Engineer: The target is a phage protein: MNYEKYNGWSNYATWRINLELFSDMDVTDYFDELPTTEMLEEYVENVVFDYAGHFGLVEDYARAFLNNVNYYEILEHIKENYEHDKATENEE

The starting antibody Fv is: VH: EVKLVESGGGLVQPGGSLTLSCATSGFTSLLAIEYWVRQTPEKRLEWVAYIFELFGVTYYSDAVKGRFTISRDNAKNTLFLQMSRLKSEDTAVYYCARKEPFLRDYWGQGTSVTVSS VL: DVVMTQTPLSLPVSLGDQASISCRSSQSLLDSNGTNALHWYLQKPGQSPKLLIYKASNRISGVPDRFSGSGSGTDFTLKISRVEAEDLGVYFCSQSNKNSPPTFGGGTKLEIK

Modelled complex:
């Protein structure tokens, strides 16, 4: 099994976080703007540690998992969706 | 709405085995910790086991370690507790529960397990 | 493991009274972010436990403001300013300290005198 790319993403963690948190979200409506990587990271950490931070060893696993997330890659996907949405908005 | 329904409880002799099921529905995310808590006849609450599927980890209380196995079938949205070498002190109502982000905490209604000769 | 000690074990009250329930932990539950990993549950007769208070003092949505939680470190209190019939049942504190498995207090039964 090749773990360098996963379903077209840099790694499993990046693919999984995008799938679970952003794939069904209208991200610009949630943030009221196009987010920065820092805003994405803060959101993901808040969501994950809100429930995982109550279980010691699970928290350590969550932290190690999130250290592998490529937030620039997720942001690029969001930007592509934002540009697509703007293009469809300009059609009639 | 998130819904948890336990089943599989019953009367069993010491040394016996039993598998509990928890049918889960109304969610689309694996960002959760799912777990079993039991309530003894004295009404004390004791955690039993946790599963955190996203990270592939499980944890067990010392009272059940080596005898119980927690698992999840994601295709069926069902959490399991396989219990073996049951003892009288395992007699309890067993609740499945799910903790999600944003202060969401869900419990089933419980299934009763009695270990008696 | 963190031992949680609740007092009293039984709390008889009249409707409209104030009720106060104590929970003490064997270790500090205060984290480096200034929050306490202490939670309160109510189990009404015939029901499963339901979360009332999260992180010592934060009421869960739908919980009346007559419930208040306070305390820090090892000593915590749940207060009910005016007990109503729907408040009767068994109250449990629990801890979720990140370095230990979760544990529960022994419960406090709130009942009519």
């Amino acid at each position: 099994m090749n773990y360098e790319k996963y379903n077209g993403w840099s790694n499993y963690a990046t693919w999984r976080i995008n799938l679970e948190l952003f794939s069904d979200m209208d991200v610009t409506d949630y943030f009221d703007e196009l987010p920065t990587t820092e805003m994405l990271e803060e959101y993901v950490e808040n969501v994950v540690f809100d429930y995982a931070g109550h279980f010691g060893l699970v928290e350590d696993y969550a932290r190690a998992f999130l250290n592998n997330v490529n937030y620039y890659e997720i942001l690029e996907h969001i930007k592509e969706n934002y540009e697509h949405d703007k293009a469809t908005e300009n059609e009639e | 709405e998130v819904k948890l329904v336990e089943s599989g409880g019953g009367l069993v002799q010491p040394g016996g085995s039993l598998t509990l099921s928890c049918a889960t529905s109304g969610f689309t995310s694996l960002l959760a910790i799912e777990y079993w808590v039991r309530q003894t006849p004295e009404k004390r609450l004791e955690w039993v086991a946790y599963i955190f599927e996203l990270f592939g980890v499980t944890y067990y209380s010392d009272a059940v370690k080596g005898r119980f196995t927690i698992s999840r079938d994601n295709a069926k949205n069902t959490l399991f507790l396989q219990m073996s070498r049951l003892k009288s002190e395992d007699t309890a109502v067993y609740y499945c529960a799910r903790k999600e982000p944003f202060l969401r905490d869900y419990w089933g209604q419980g299934t009763s397990v009695t270990v008696s000769s | 493991d963190v031992v949680m000690t609740q007092t009293p074990l039984s709390l008889p009250v009249s409707l409209g009274d104030q009720a106060s329930i104590s929970c003490r932990s064997s270790q500090s539950l205060l984290d480096s972010n200034g929050t306490n990993a202490l939670h309160w549950y109510l189990q009404k007769p015939g029901q499963s436990p339901k979360l009332l208070i999260y992180k010592a003092s934060n009421r869960i949505s739908g919980v009346p403001d007559r419930f208040s939680g306070s305390g820090s470190g090892t000593d915590f209190t749940l207060k009910i300013s005016r007990v109503e019939a729907e408040d009767l049942g068994v109250y449990f504190c629990s801890q979720s300290n990140k370095n230990s498995p979760p544990t529960f207090g022994g419960g406090t039964k709130l009942e009519i005198k």

Analyst: All structures and binding changes here are computational predictions, not measurements.

Engineer: Numbering each chain sequentially, does VH Pro101Val/Phe102Tyr, in CDR-H3, bind more tightly than the starting template?

Analyst: No, predicted binding is weaker. Both original residues rest against target Val47, and VH Phe102 makes a backbone hydrogen bond to target Asp50. The variant has no reliable pose, so its contacts are unknown.

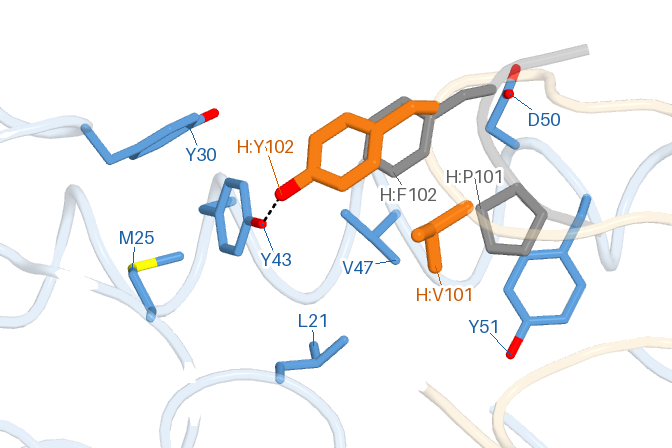
VH Pro101Val/Phe102Tyr near target Val47, Asp50 and Tyr51, with old side chains gray, new ones orange and target residues blue. Here and below, any dashes link polar atoms that lie close in one sampled model; the text goes by what most predictions agree on, which may be fewer bonds.

Engineer: Does VH Phe52His, in CDR-H2, weaken or strengthen the association?

Analyst: It weakens the modelled association. Phenylalanine lies against target Tyr51 and Val58. The smaller, more polar histidine may pack less well in this template, but its placement is uncertain.

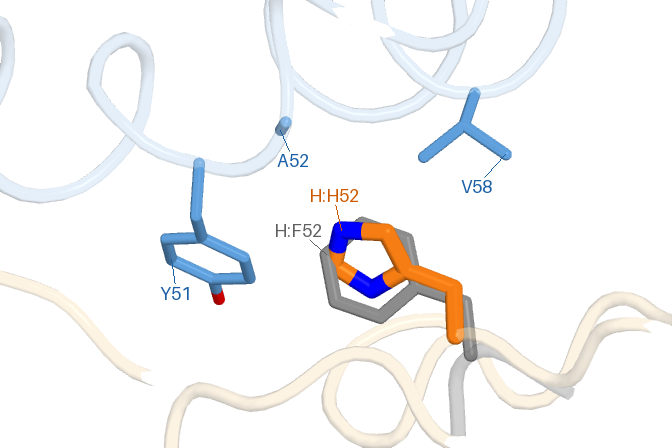
VH Phe52His, overlaid on the earlier pose, near target Tyr51 and Val58.

Engineer: Is VH Phe55Ile/Phe102Asp a stronger binder or a weaker one?

Analyst: A weaker one, as predicted. VH Phe55, in CDR-H2, covers target Tyr61, Ala62 and Phe65. Removing that ring, or bringing a negative charge near target Asp50, could hurt, though no dependable pose emerges.

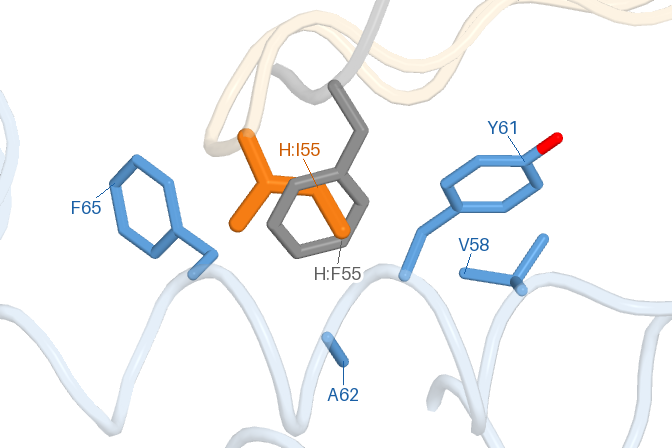
VH Phe55Ile near target Tyr61, Ala62 and Phe65.

Engineer: Does VH Pro101Ile gain or lose affinity?

Analyst: It loses predicted affinity. Proline meets target Val47 and Tyr51 and restricts the backbone, which might help this version of the loop. The isoleucine cannot be placed with confidence.

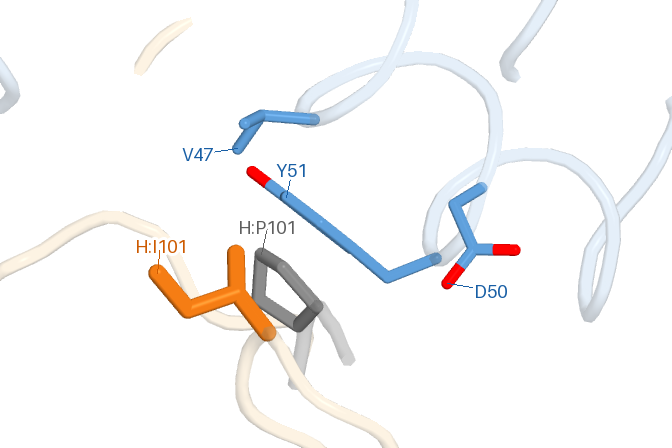
VH Pro101Ile near target Val47, Asp50 and Tyr51.

Engineer: Does VL Ala37Leu, in CDR-L1, bind more tightly?

Analyst: Yes, predicted binding is tighter, and this becomes the template. Alanine has no consistent contact, while leucine just grazes target Gly53. VL Ser96 gains a backbone-to-backbone hydrogen bond with target Gly56, and VL Lys98 packs against that glycine, although VH Leu31 loses its packing on target Tyr51. The benefit may therefore be indirect, through better seating of VL.

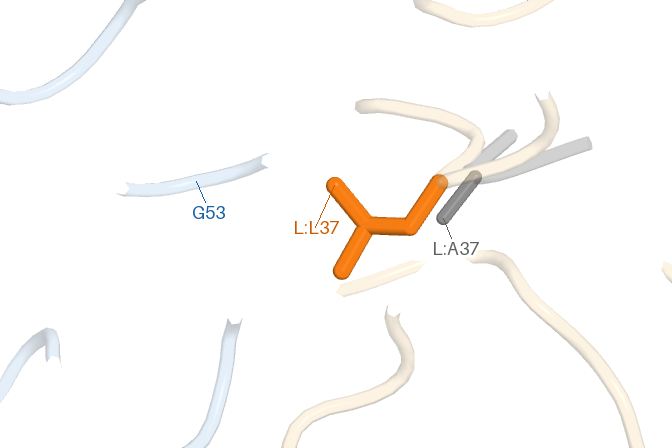
VL Ala37Leu near target Gly53.

Engineer: Does VH Pro101Ile/Phe102Arg weaken or strengthen the association?

Analyst: It greatly weakens the computed association. Proline packs against target Val47 and Tyr51, and phenylalanine shares that valine. Replacing both may unsettle this nonpolar patch, but there is no trustworthy pose to confirm it.

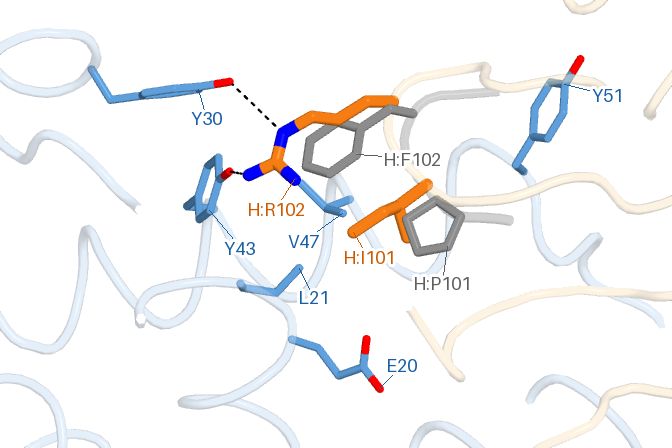
VH Pro101Ile/Phe102Arg near target Tyr43, Val47 and Tyr51.

Engineer: Which describes VH Leu30Glu/Pro101Ile, stronger or weaker?

Analyst: Weaker, by prediction. VH Leu30, in CDR-H1, leans on target Arg16 and makes a backbone hydrogen bond to target Glu20. Glutamate could attract the first and repel the second, but the new contacts are unresolved, and neither replacement can be singled out.

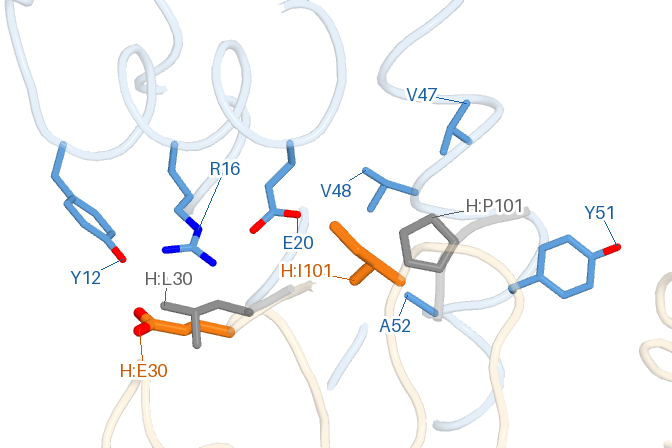
VH Leu30Glu/Pro101Ile near target Arg16, Glu20, Val47 and Tyr51.

Engineer: Does VH Leu103Tyr with VL Asn33Lys/Leu37Lys gain or lose affinity?

Analyst: It loses modelled affinity. VH Leu103, in CDR-H3, sits against target Asp50, while VL Asn33 and Leu37, in CDR-L1, brush target Glu59 and Gly53 respectively. Lysines might seem suited to this acidic neighborhood, but the design cannot be reliably positioned and gives up the helpful VL leucine.

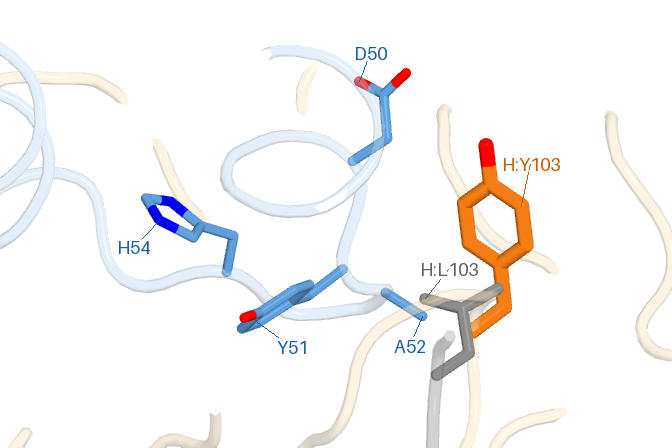
VH Leu103Tyr near target Asp50, Tyr51 and His54.

Engineer: Does VH Phe52Met bind more tightly than the template?

Analyst: No, predicted binding is far weaker. Here phenylalanine contacts target Val58. Methionine is also hydrophobic, so the loss suggests that a flat ring matters, though the new pose is uncertain.

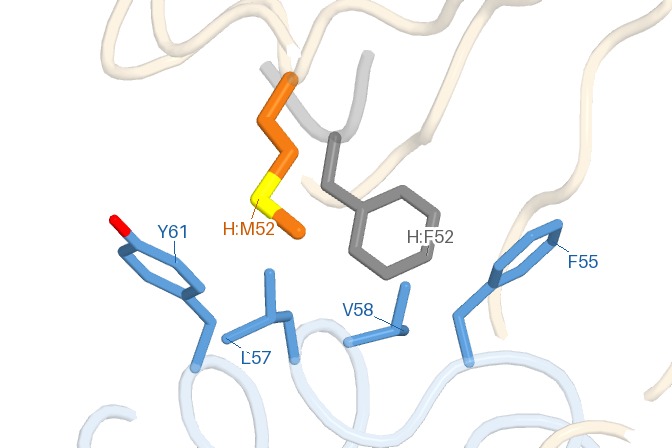
VH Phe52Met near target Phe55, Val58 and Tyr61.

Engineer: Does VH Leu31Arg with VL Tyr54Leu weaken or strengthen binding?

Analyst: It sharply weakens predicted binding. VH Leu31, in CDR-H1, packs against target Glu20 and Leu21, with a backbone hydrogen bond to target Tyr51. VL Tyr54, in the framework, meets target His54. Adding charge or removing the ring could spoil that packing, but no credible pose distinguishes them.

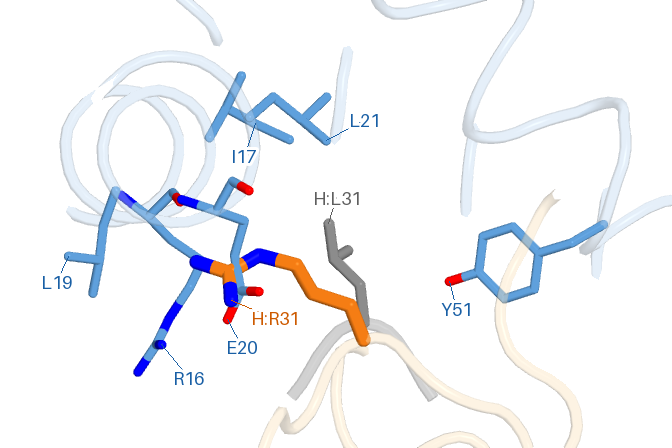
VH Leu31Arg, overlaid on the earlier pose, near target Glu20, Leu21 and Tyr51.

Engineer: Is VH Ser29Asn/Leu30Arg/Val57Asp stronger or weaker?

Analyst: Much weaker in the model. In CDR-H1, serine hydrogen-bonds to target Glu20 and leucine contacts target Arg16; in CDR-H2, valine meets target Tyr61. The new arrangement is unclear, but pairing arginines or burying aspartate could be costly.

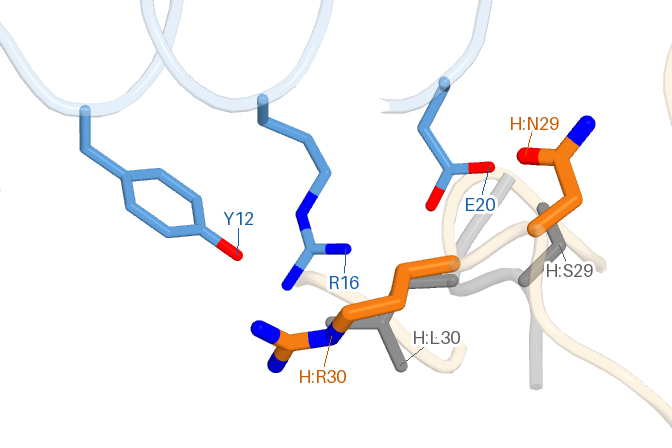
VH Ser29Asn/Leu30Arg, overlaid on the earlier pose, near target Arg16 and Glu20.

Engineer: Does VH Lys99Phe/Pro101Ile, in CDR-H3, gain or lose affinity?

Analyst: It gains predicted affinity and becomes the template. Lysine hydrogen-bonds to target His54 and packs against it and target Phe55. Phenylalanine gives up that bond and lies against target Tyr51 and His54, while isoleucine keeps proline's partners. VH Leu31 and Leu103 also gain packing on target Tyr51, although contacts with target Leu21, Phe55 and Arg16 are lost elsewhere. Enclosing that tyrosine may explain the gain. Since VH Pro101Ile alone loses on the starting template, its effect may depend on its neighbors.

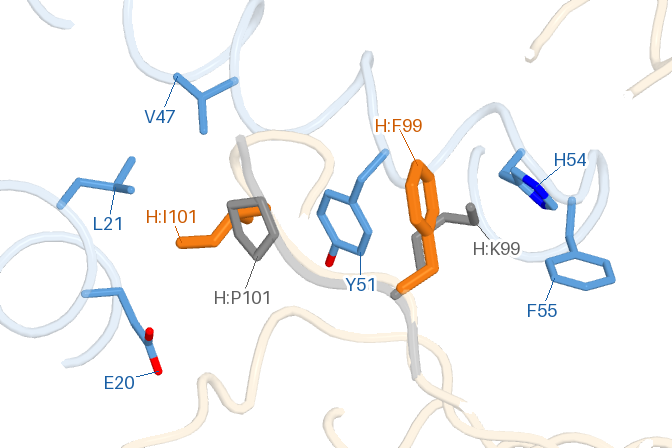
VH Lys99Phe/Pro101Ile near target Val47, Tyr51, His54 and Phe55.

Engineer: Does VH Leu30Asp/Ala32Ile/Leu54Ile, spanning CDR-H1 and CDR-H2, bind more tightly?

Analyst: No, computed binding is far weaker. Aspartate adds a salt bridge to target Arg16, and VH Ile32 makes a backbone hydrogen bond to target Tyr51, which alanine only skims. However, VH Ile54 keeps target Phe65 but loses target Tyr12, and VH Leu31 loses target Tyr51. Lost packing may outweigh the added polar contacts.

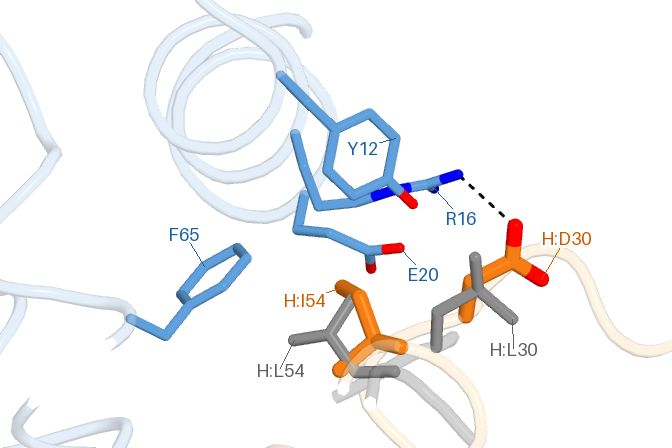
VH Leu30Asp/Leu54Ile near target Tyr12, Arg16 and Phe65.

Engineer: Does VH Leu30Glu/Phe52His/Phe102Arg weaken or strengthen the association?

Analyst: It greatly strengthens the predicted association, making this the template. Glutamate keeps leucine's contacts with target Arg16 and Glu20. Histidine retains target Val58 and trades target Tyr61 for packing and a hydrogen bond with target Tyr51. Arginine retains target Val47, loses target Leu21 and hydrogen-bonds to target Tyr43. CDR-H2 also gains packing on target Arg16, Leu57 and Ala62.

Adding hydrogen bonds while maintaining packing plausibly helps, but no single replacement earns the credit. Each also appears in an earlier losing design, so context seems important.

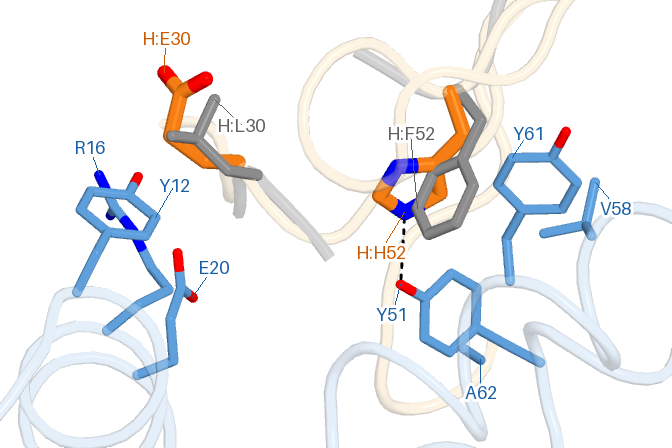
VH Leu30Glu/Phe52His near target Arg16, Glu20, Tyr51 and Val58.

Engineer: Is VH Leu54Phe/Phe99Trp a stronger binder or a weaker one?

Analyst: A far weaker one, by prediction. Leucine touches target Tyr12, Arg16 and Phe65, whereas its replacement keeps only the tyrosine. Tryptophan preserves the packing on target Tyr51 and His54 and adds a hydrogen bond to that tyrosine's backbone. Yet VH His52 loses target Val58, and VH Arg102 loses its bond to target Tyr43, suggesting that the added bulk displaces neighbors.

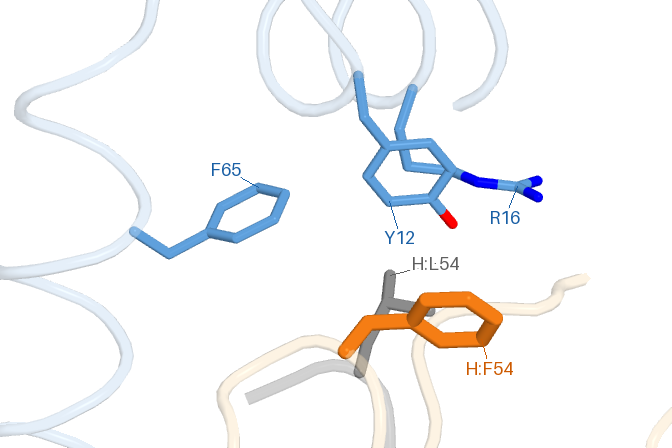
VH Leu54Phe near target Tyr12, Arg16 and Phe65.

Engineer: Does VH Ala32Glu/Ile101Phe gain or lose affinity?

Analyst: It loses a great deal of predicted affinity. Alanine lightly touches target Tyr51, and isoleucine nestles among target Leu21, Val47, Val48 and Tyr51. A charge or a bulky ring may fit poorly there, though no reliable pose shows how.

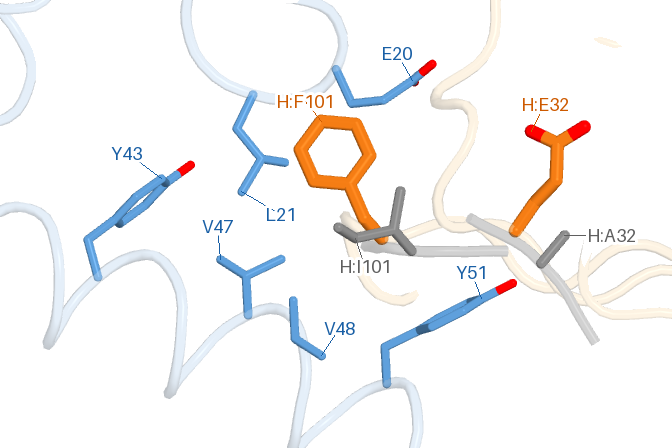
VH Ala32Glu/Ile101Phe near target Leu21, Val47, Val48 and Tyr51.

Engineer: Which design is best overall?

Analyst: The one carrying VH Leu30Glu/Phe52His/Lys99Phe/Pro101Ile/Phe102Arg and VL Ala37Leu. It has a confidently modelled interface and is predicted to bind far better than the start.

Its sequence is: VH: EVKLVESGGGLVQPGGSLTLSCATSGFTSELAIEYWVRQTPEKRLEWVAYIHELFGVTYYSDAVKGRFTISRDNAKNTLFLQMSRLKSEDTAVYYCARFEIRLRDYWGQGTSVTVSS VL: DVVMTQTPLSLPVSLGDQASISCRSSQSLLDSNGTNLLHWYLQKPGQSPKLLIYKASNRISGVPDRFSGSGSGTDFTLKISRVEAEDLGVYFCSQSNKNSPPTFGGGTKLEIK

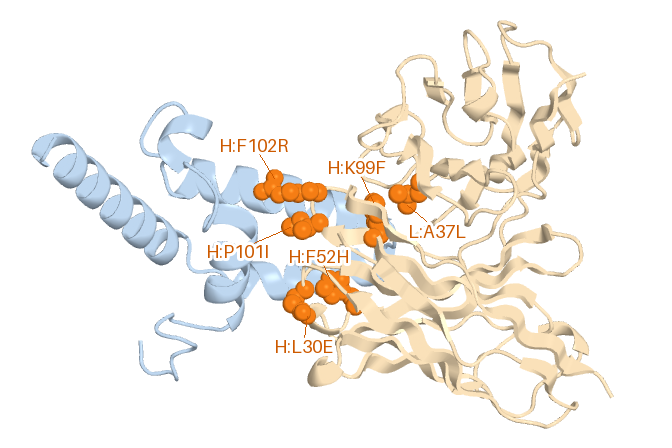
The whole final complex, with the target pale blue, the binder pale orange and side chains differing from the start as orange spheres.

Engineer: What does this target want from a binder?

Analyst: The predictions favor close packing on its helices, especially around target Tyr51. In CDR-H3, that means aromatic VH Phe99 with aliphatic VH Ile101 and Leu103, supported from CDR-H1 by VH Leu31 and Ile33. Hydrophobic VH Leu54, Phe55 and Val57 cover the patch around target Tyr61 and Phe65, while aromatic VH Trp47 and Tyr50 meet target Phe55. The light chain contributes VL Tyr54 against target His54 and favors leucine at VL position 37.

Favored polar partners include VH Ser29 for target Glu20, VH His52 for target Tyr51, VH Arg102 for target Tyr43, and VL Lys98 for target Asp60. The VH replacements succeed only as combinations here, so they are best kept together.

The predictions disfavor methionine at VH position 52, along with combinations that enlarge VH Leu54, Phe99 or Ile101 or put charge at VH positions 31, 32 or 57. They also caution against buying a salt bridge or hydrogen bond at the cost of the surrounding packing.